Student: The target is thioredoxin reductase from Bacillota: MTQYDVIIVGGGPAGYTAALYCARAALSTLVLEAMAPGGQMGTTDQIDNYPGFADGVNGFELAMNMQKQAERFGAESTFAQVSSMELTEPEKKIHTEDGNTFTSRAVILALGASPRELGLPEERALRGRGVSYCATCDGMFYKGKTVVVVGGGDTAAADTVFLSKICQKIYLVHRRDTLRASKAYLKPLEACENVEFVWDTVVEEILADSSVTGVRVKNKKTGESREISCDGVFIAVGNVPNTALIAESIKLTSNGYVDAGETTETNLPGVFAAGDVRQKVLRQVVTAVSDGAVASHMAEEYLNRIE

The starting design is a 69-residue minibinder: MTEEERKKKRAEMLIEMVEKLLKQGFSTKDLKRIYRYLERMEKTGNYHKKKIKKAIKMVKEEIIKREKQ

Co-folded model of the target and the binder:
Amino acid sequence: MTQYDVIIVGGGPAGYTAALYCARAALSTLVLEAMAPGGQMGTTDQIDNYPGFADGVNGFELAMNMQKQAERFGAESTFAQVSSMELTEPEKKIHTEDGNTFTSRAVILALGASPRELGLPEERALRGRGVSYCATCDGMFYKGKTVVVVGGGDTAAADTVFLSKICQKIYLVHRRDTLRASKAYLKPLEACENVEFVWDTVVEEILADSSVTGVRVKNKKTGESREISCDGVFIAVGNVPNTALIAESIKLTSNGYVDAGETTETNLPGVFAAGDVRQKVLRQVVTAVSDGAVASHMAEEYLNRIE
Amino acid sequence: MTEEERKKKRAEMLIEMVEKLLKQGFSTKDLKRIYRYLERMEKTGNYHKKKIKKAIKMVKEEIIKREKQ
């Protein structure tokens, strides 16, 4: 029904940067965002590592400014939940849950990545009620309380050190007997007096009444189960690229990221992938912004070739 | 700009976002997703208290209205 030169799926820093560049190139441009401008960035309180802001910047504020900047040059944005995409033909079709269909000649996938869940029955229902994926966002709500951190990489180690300065007691639950975290993270972690390591152990159940009251854990080597009383569970087991809707048409790496290099080109003509959704070495606001600019350039060149 | 002025600016941006969302006629399911998003933002303390509560109320009232139909 409505046709654009470029549809951008996702309103994070990659998406709105692509929109800005496409709009300035006089391409009719639509951004589809399921939640709020900025995606994951829009929920971050303080960004200290995006250059140009000497005192840092609030993530939601930055996201809204990026949206407004793109719209000033003619990009359109719409809140819509994408239900499916038809990307293999020259005319690209994006279907939304409200029954709308949007079409374009090019698509930029800026789908991002989400925190990996443990996959437990009440996990999603308890998000915001004791289950968290962001220690720096939520840690202050657990001042003087007991928390569990699940994971064994750099993030789990850093989160544990951060929470050790706030919480009364931290249990670091890890499925092996050694952490994957680098030495830079391990030394501060070892100095924490209020951290208990729970090795060779997985979380089987999150216990709650109206909010988290503890976890049931199982030692993988002995098979023994026990309960750990806690007020919160911080899950730090990595990220999952948001590629479920495109997995059958877009080539993905073994880890589920879009197999697209620095040009952002996917295996499909006219389809590009920018930001955290693609395989890349570093996932930061600045690298997502860079991807968005590159994707817009490549989309413009593609459109010129097929005219 | 003071921290209080920044909190007001951010909360005004949230109200603008909600107004745009409500004009677009989002599904009740989508409105519930936005409601949860706003509740997380309120918990951060980074938004002017009265203004973010207004944004939350706007979405909640529309959800309630639709569930009565």

Where does it sit?

Tutor: Its first two helices cover a hydrophobic stretch of the target, including M35, A36, P37, F60, M64 and F79, bordered by charged E61, K68 and E97. Every structure and change in binding here is computed, not measured.

Student: Binder M17 packs against target P37, and binder F26 against target F79. Is predicted binding worse or better with M17S+F26L?

Tutor: Worse. No reliable pose emerges. Both side chains shrink, so lost hydrophobic packing is a plausible cause.

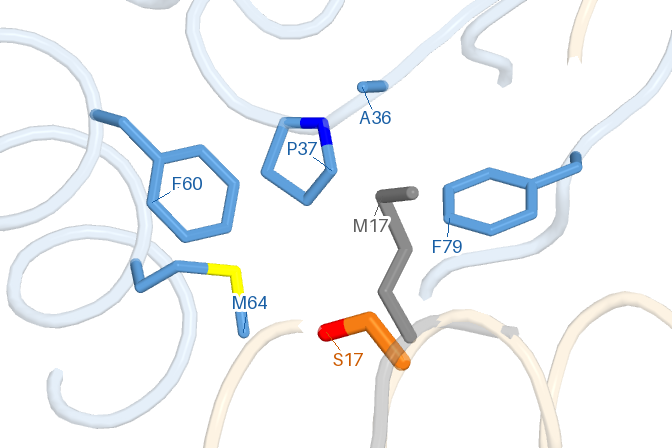
M17S, overlaid on the earlier pose, with the old side chain gray, the new one orange and target residues, including P37 and M64, blue. Here and below, any dashes link polar atoms that lie close in one sampled model; the text follows the consensus of the predictions, so the two can differ.

Student: Binder D30 lies near the like-charged target E97, R36 has no steady contact, and M41 rests on target T43. What happens with D30Y+R36D+M41H?

Tutor: Predicted binding is roughly unchanged. Y30 packs on target M35, D36 stays free, and H41 only grazes the target's M41. Gains and losses may cancel.

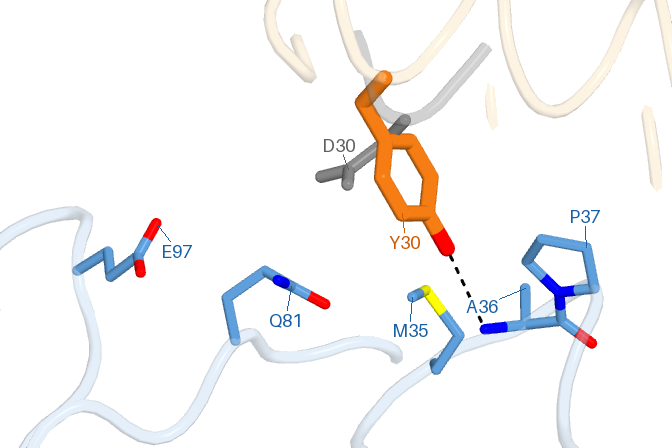
D30Y with target M35 and E97.

Student: Binder R10 and R33 form salt bridges with target E61 and E97, respectively, and I34 touches target M35. With R10S+R33F+I34W, would binding suffer?

Tutor: Yes, it is predicted to suffer, and the pose becomes uncertain. Lost charge pairs or the bulky tryptophan could be responsible.

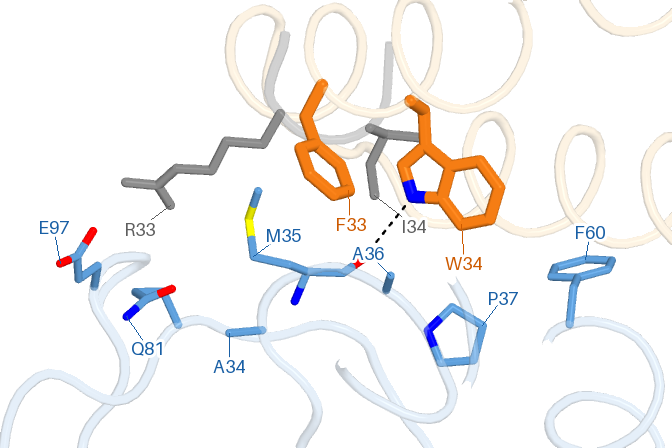
I34W+R33F with target M35, Q81 and E97.

Student: Binder R10 also packs on target N58. Would you expect R10Q+F26Y, which alters the F79 contact too, to loosen the hold?

Tutor: Yes, the modelled hold loosens, with no dependable pose. Glutamine lacks arginine's charge and tyrosine adds a hydroxyl; either might matter.

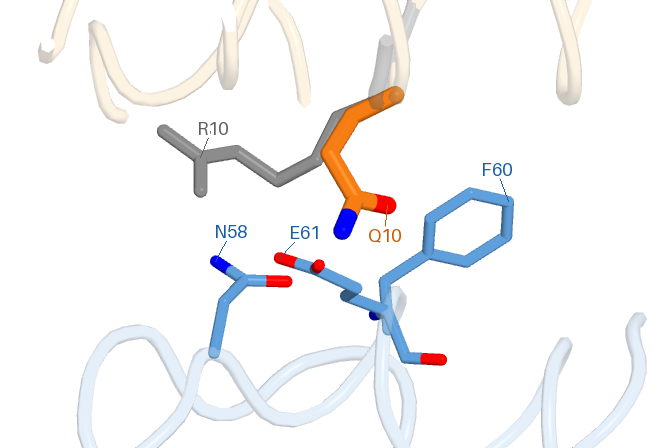
R10Q, overlaid on the earlier pose, with target N58, F60 and E61.

Student: Binder M13 lies against target F60, E61 and M64, beside R10. What is the predicted consequence of R10S+M13E?

Tutor: None, roughly. However, the binder adopts a different pose, where neither new residue makes steady contact. This does not show that the original pose can spare them.

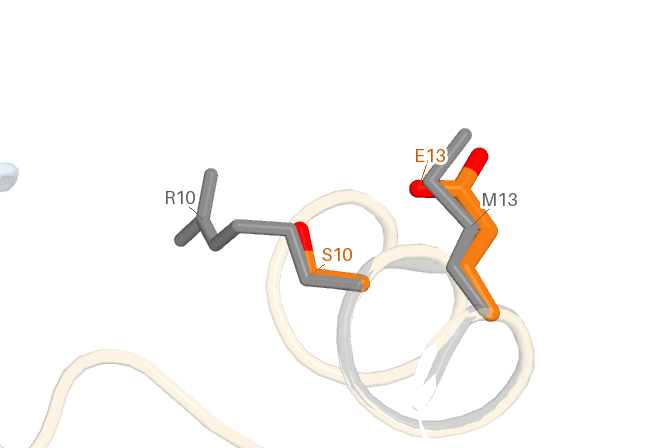
M13E+R10S, with the old binder overlaid on the new pose and no target residue close enough to draw.

Student: Binder K43 hydrogen-bonds to the backbone of target G128, while K65 has no steady partner. Is binding worse or better with K43T+K65R?

Tutor: Neither; the prediction is about the same. T43 packs on target F141, R65 stays free, and binder R40 gains a salt bridge to target D138, perhaps offsetting the lost bond.

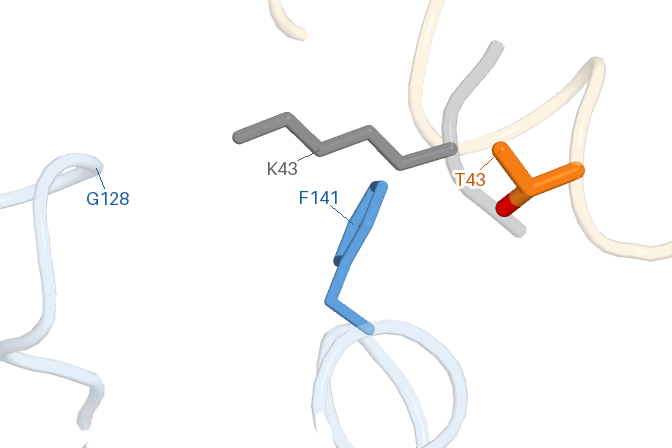
K43T with target G128 and F141.

Student: Binder L14 packs on target F60. What happens with L14M+K43S, which also replaces that lysine by G128?

Tutor: Predicted binding improves, and this becomes the current lead. M14 still meets F60, while S43 only brushes target R129. Flexible methionine may fit the ring better, but neither mutation is tested alone.

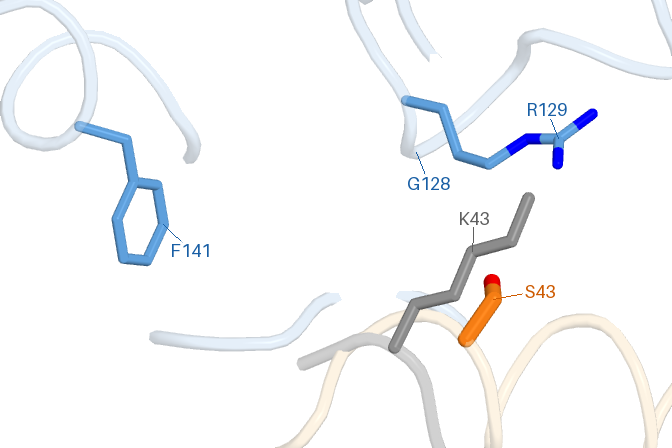
K43S with target G128, R129 and F141.

Student: Binder R6 and R10 both pair with target E61. Y37 packs on target A36, G42 and T43, and hydrogen-bonds to G42's backbone. With R6K+R10E+Y37F, would binding suffer?

Tutor: Yes, severely in the prediction, and no trustworthy pose remains. E10 would put a negative charge beside E61, a likely source of repulsion, and F37 lacks the hydrogen-bonding hydroxyl.

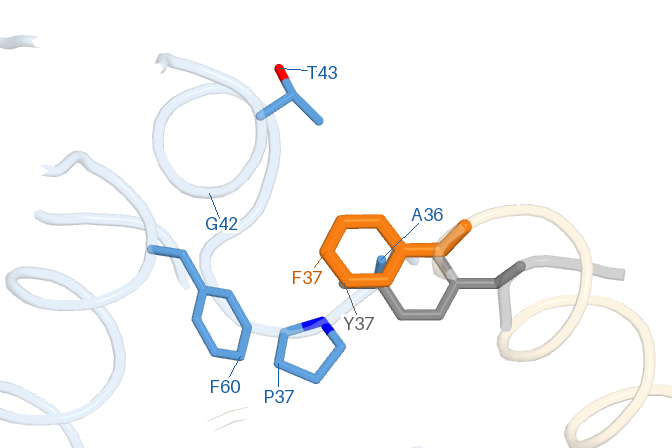
Y37F with target A36, G42 and T43.

Student: Binder D30 grazes target Q81, N46 hydrogen-bonds to target D45, and Y47 packs on target F60. Would D30G+N46M+Y47F loosen the hold?

Tutor: No, the computed hold tightens greatly, making this the current lead. G30 has no steady contact, M46 packs on target T43 and D45, and F47 stays on F60, joined by binder R10. Binder Y37 gains target M35 but loses T43 and the G42 bond, and binder M17 leaves target P37. A more hydrophobic loop and one less acid near E97 may both help.

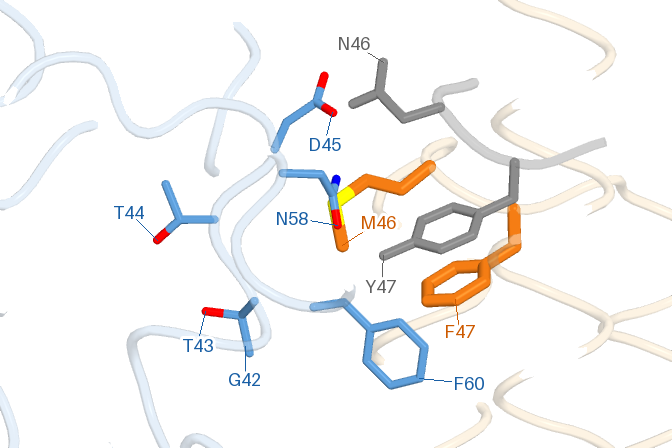
N46M+Y47F with target T43, D45 and F60.

Student: Binder L21 packs on target F79, while R33 touches target Q81 and pairs with E97. What is predicted for L21F+R33Y?

Tutor: Decline. F21 and Y33 keep the packing partners, but the salt bridge goes, and binder Q24 loses its hold on F79. The larger ring at 21 may displace it.

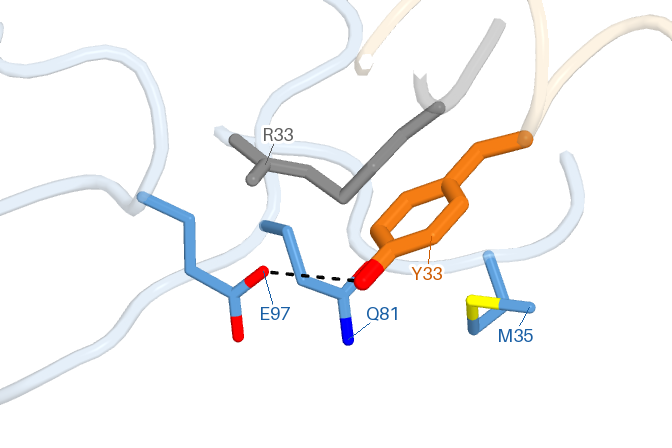
R33Y with target M35, Q81 and E97.

Student: L21Q+R33S+S43D changes those same residues, plus binder S43, which skims target A125 and R129. Worse or better?

Tutor: Neither; predicted binding holds. Q21 keeps F79 and hydrogen-bonds to target M35's backbone. S33 just brushes M35, binder I34 leaves it, and D43 has no steady partner. The E97 bridge seems dispensable, perhaps because the new bond compensates.

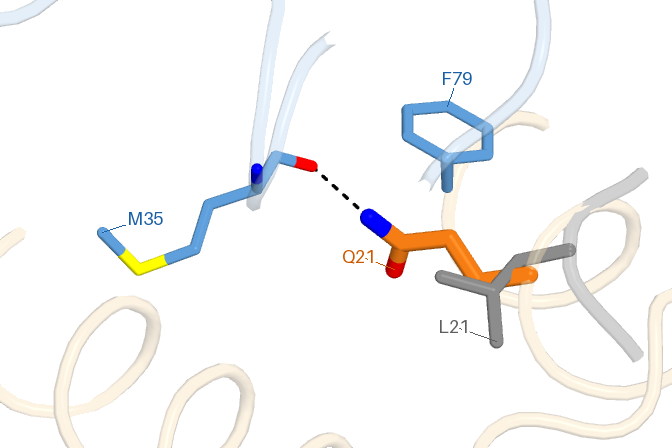
L21Q with target M35 and F79.

Student: Binder R10 spans target N58, F60 and E61. Q24 packs on target T78 and F79 and bonds to F79's backbone. What happens with R10H+Q24A?

Tutor: Predicted binding gets much weaker. H10 keeps N58 and hydrogen-bonds to E61, but loses F60 and the salt bridge, while A24 makes no steady contact. Binder K9 now pairs with E61, apparently too little to replace those anchors.

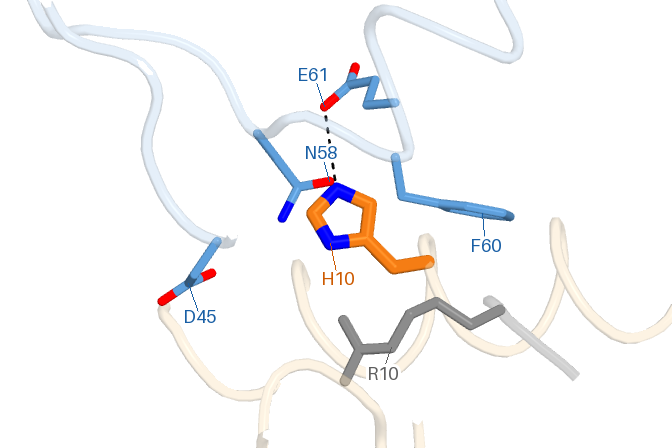
R10H with target N58, F60 and E61.

Student: Binder L21 sits on target F79, Y37 on M35 and A36, and F47 on F60. With L21A+Y37V+F47M, would binding suffer?

Tutor: Yes, the prediction worsens. A21 and M47 keep their partners, but V37 reaches only M35. Binder I34 loses M35 and R33 loses E97, though K20 gains target S77 and F79. Smaller side chains probably fill the interface less well.

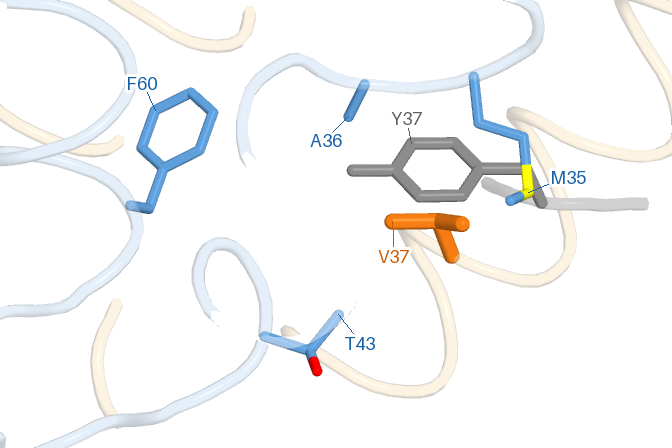
Y37V with target M35 and A36.

Student: Binder K29 is barely in reach of target E97, which R33 pairs with, and Y37 covers M35 and A36. Would K29R+R33E+Y37M loosen the hold?

Tutor: Yes, it is expected to loosen. R29 takes over the E97 bridge, but E33 only grazes Q81 and M37 keeps just A36. Despite gains elsewhere, an acid near E97 or the missing ring may cost more.

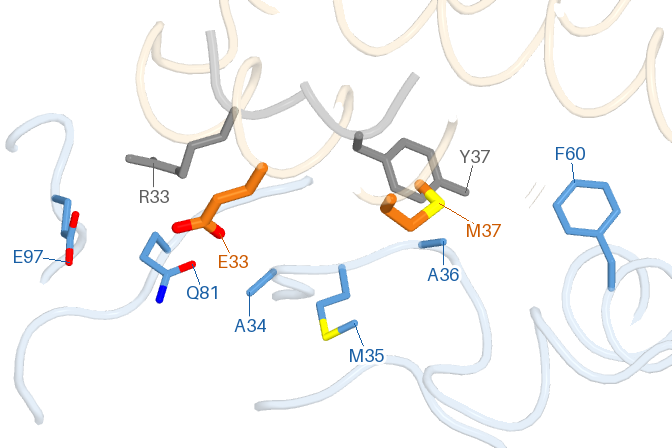
Y37M+R33E with target M35, A36, Q81 and E97.

Student: Binder L21 packs on target F79, and loop residue F26 on F79 and A80. What is predicted for L21I+F26P?

Tutor: Improvement. This becomes the current lead. Both new residues pack on F79, binder I34 shifts there from M35, and R33 bonds to target A34's backbone. Proline may set the loop shape in a way that leucine and tyrosine do not, though I21 could equally contribute.

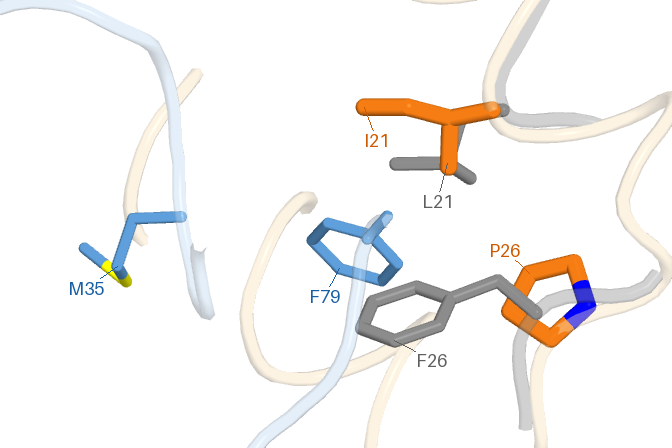
F26P+L21I, with the old binder overlaid on the new pose, beside target M35 and F79.

Student: Binder M14 packs on target F60, and the binder's T44 has no steady contact. Is binding worse or better with M14I+T44W?

Tutor: Neither; it is predicted to stay about level. I14 keeps F60, and W44 reaches target T43 as binder M41 leaves it, possibly an even trade. Binder S27 and K29 also gain target D98 and E97, without clear benefit.

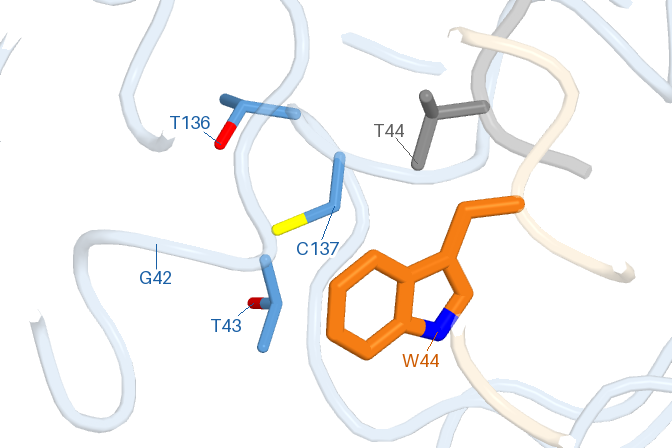
T44W with target G42 and T43.

Student: Which design is best overall?

Tutor: The one carrying L14M+K43S, D30G+N46M+Y47F and L21I+F26P. It has a confidently modelled interface and far better predicted binding than the start.

Its sequence is: MTEEERKKKRAEMMIEMVEKILKQGPSTKGLKRIYRYLERMESTGMFHKKKIKKAIKMVKEEIIKREKQ

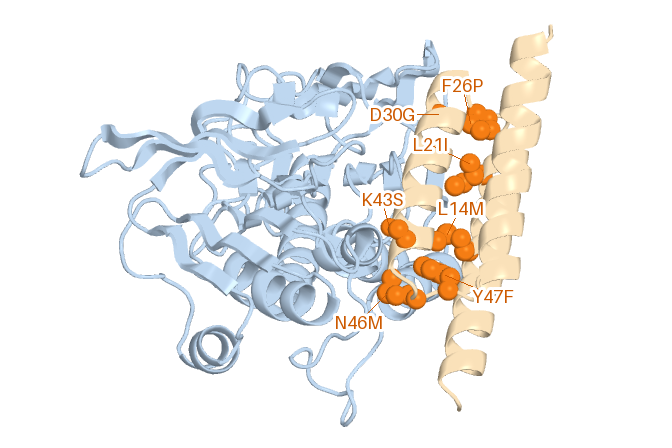
The final complex, with the target pale blue, the binder pale orange and side chains that differ from the start as orange spheres.

Student: What does this target want from a binder?

Tutor: The predictions favor hydrophobic packing around two target phenylalanines. Binder M13, M14 and F47 cover F60, while I21, P26 and I34 gather on F79. Between them, binder M17 and Y37 meet target A36, and M41 and M46 meet target T43.

They also favor polar anchors: binder R10 for target E61, E16 for K68, and Q24 for the F79 backbone. Binder position 43 is permissive, and the E97 salt bridge appears optional.

The changes to avoid are acids at binder 10 or 33, shrinking 17 or 24, and replacing Y37. Each appears only in designs predicted to bind worse, but always alongside other mutations, so its individual cost remains an inference.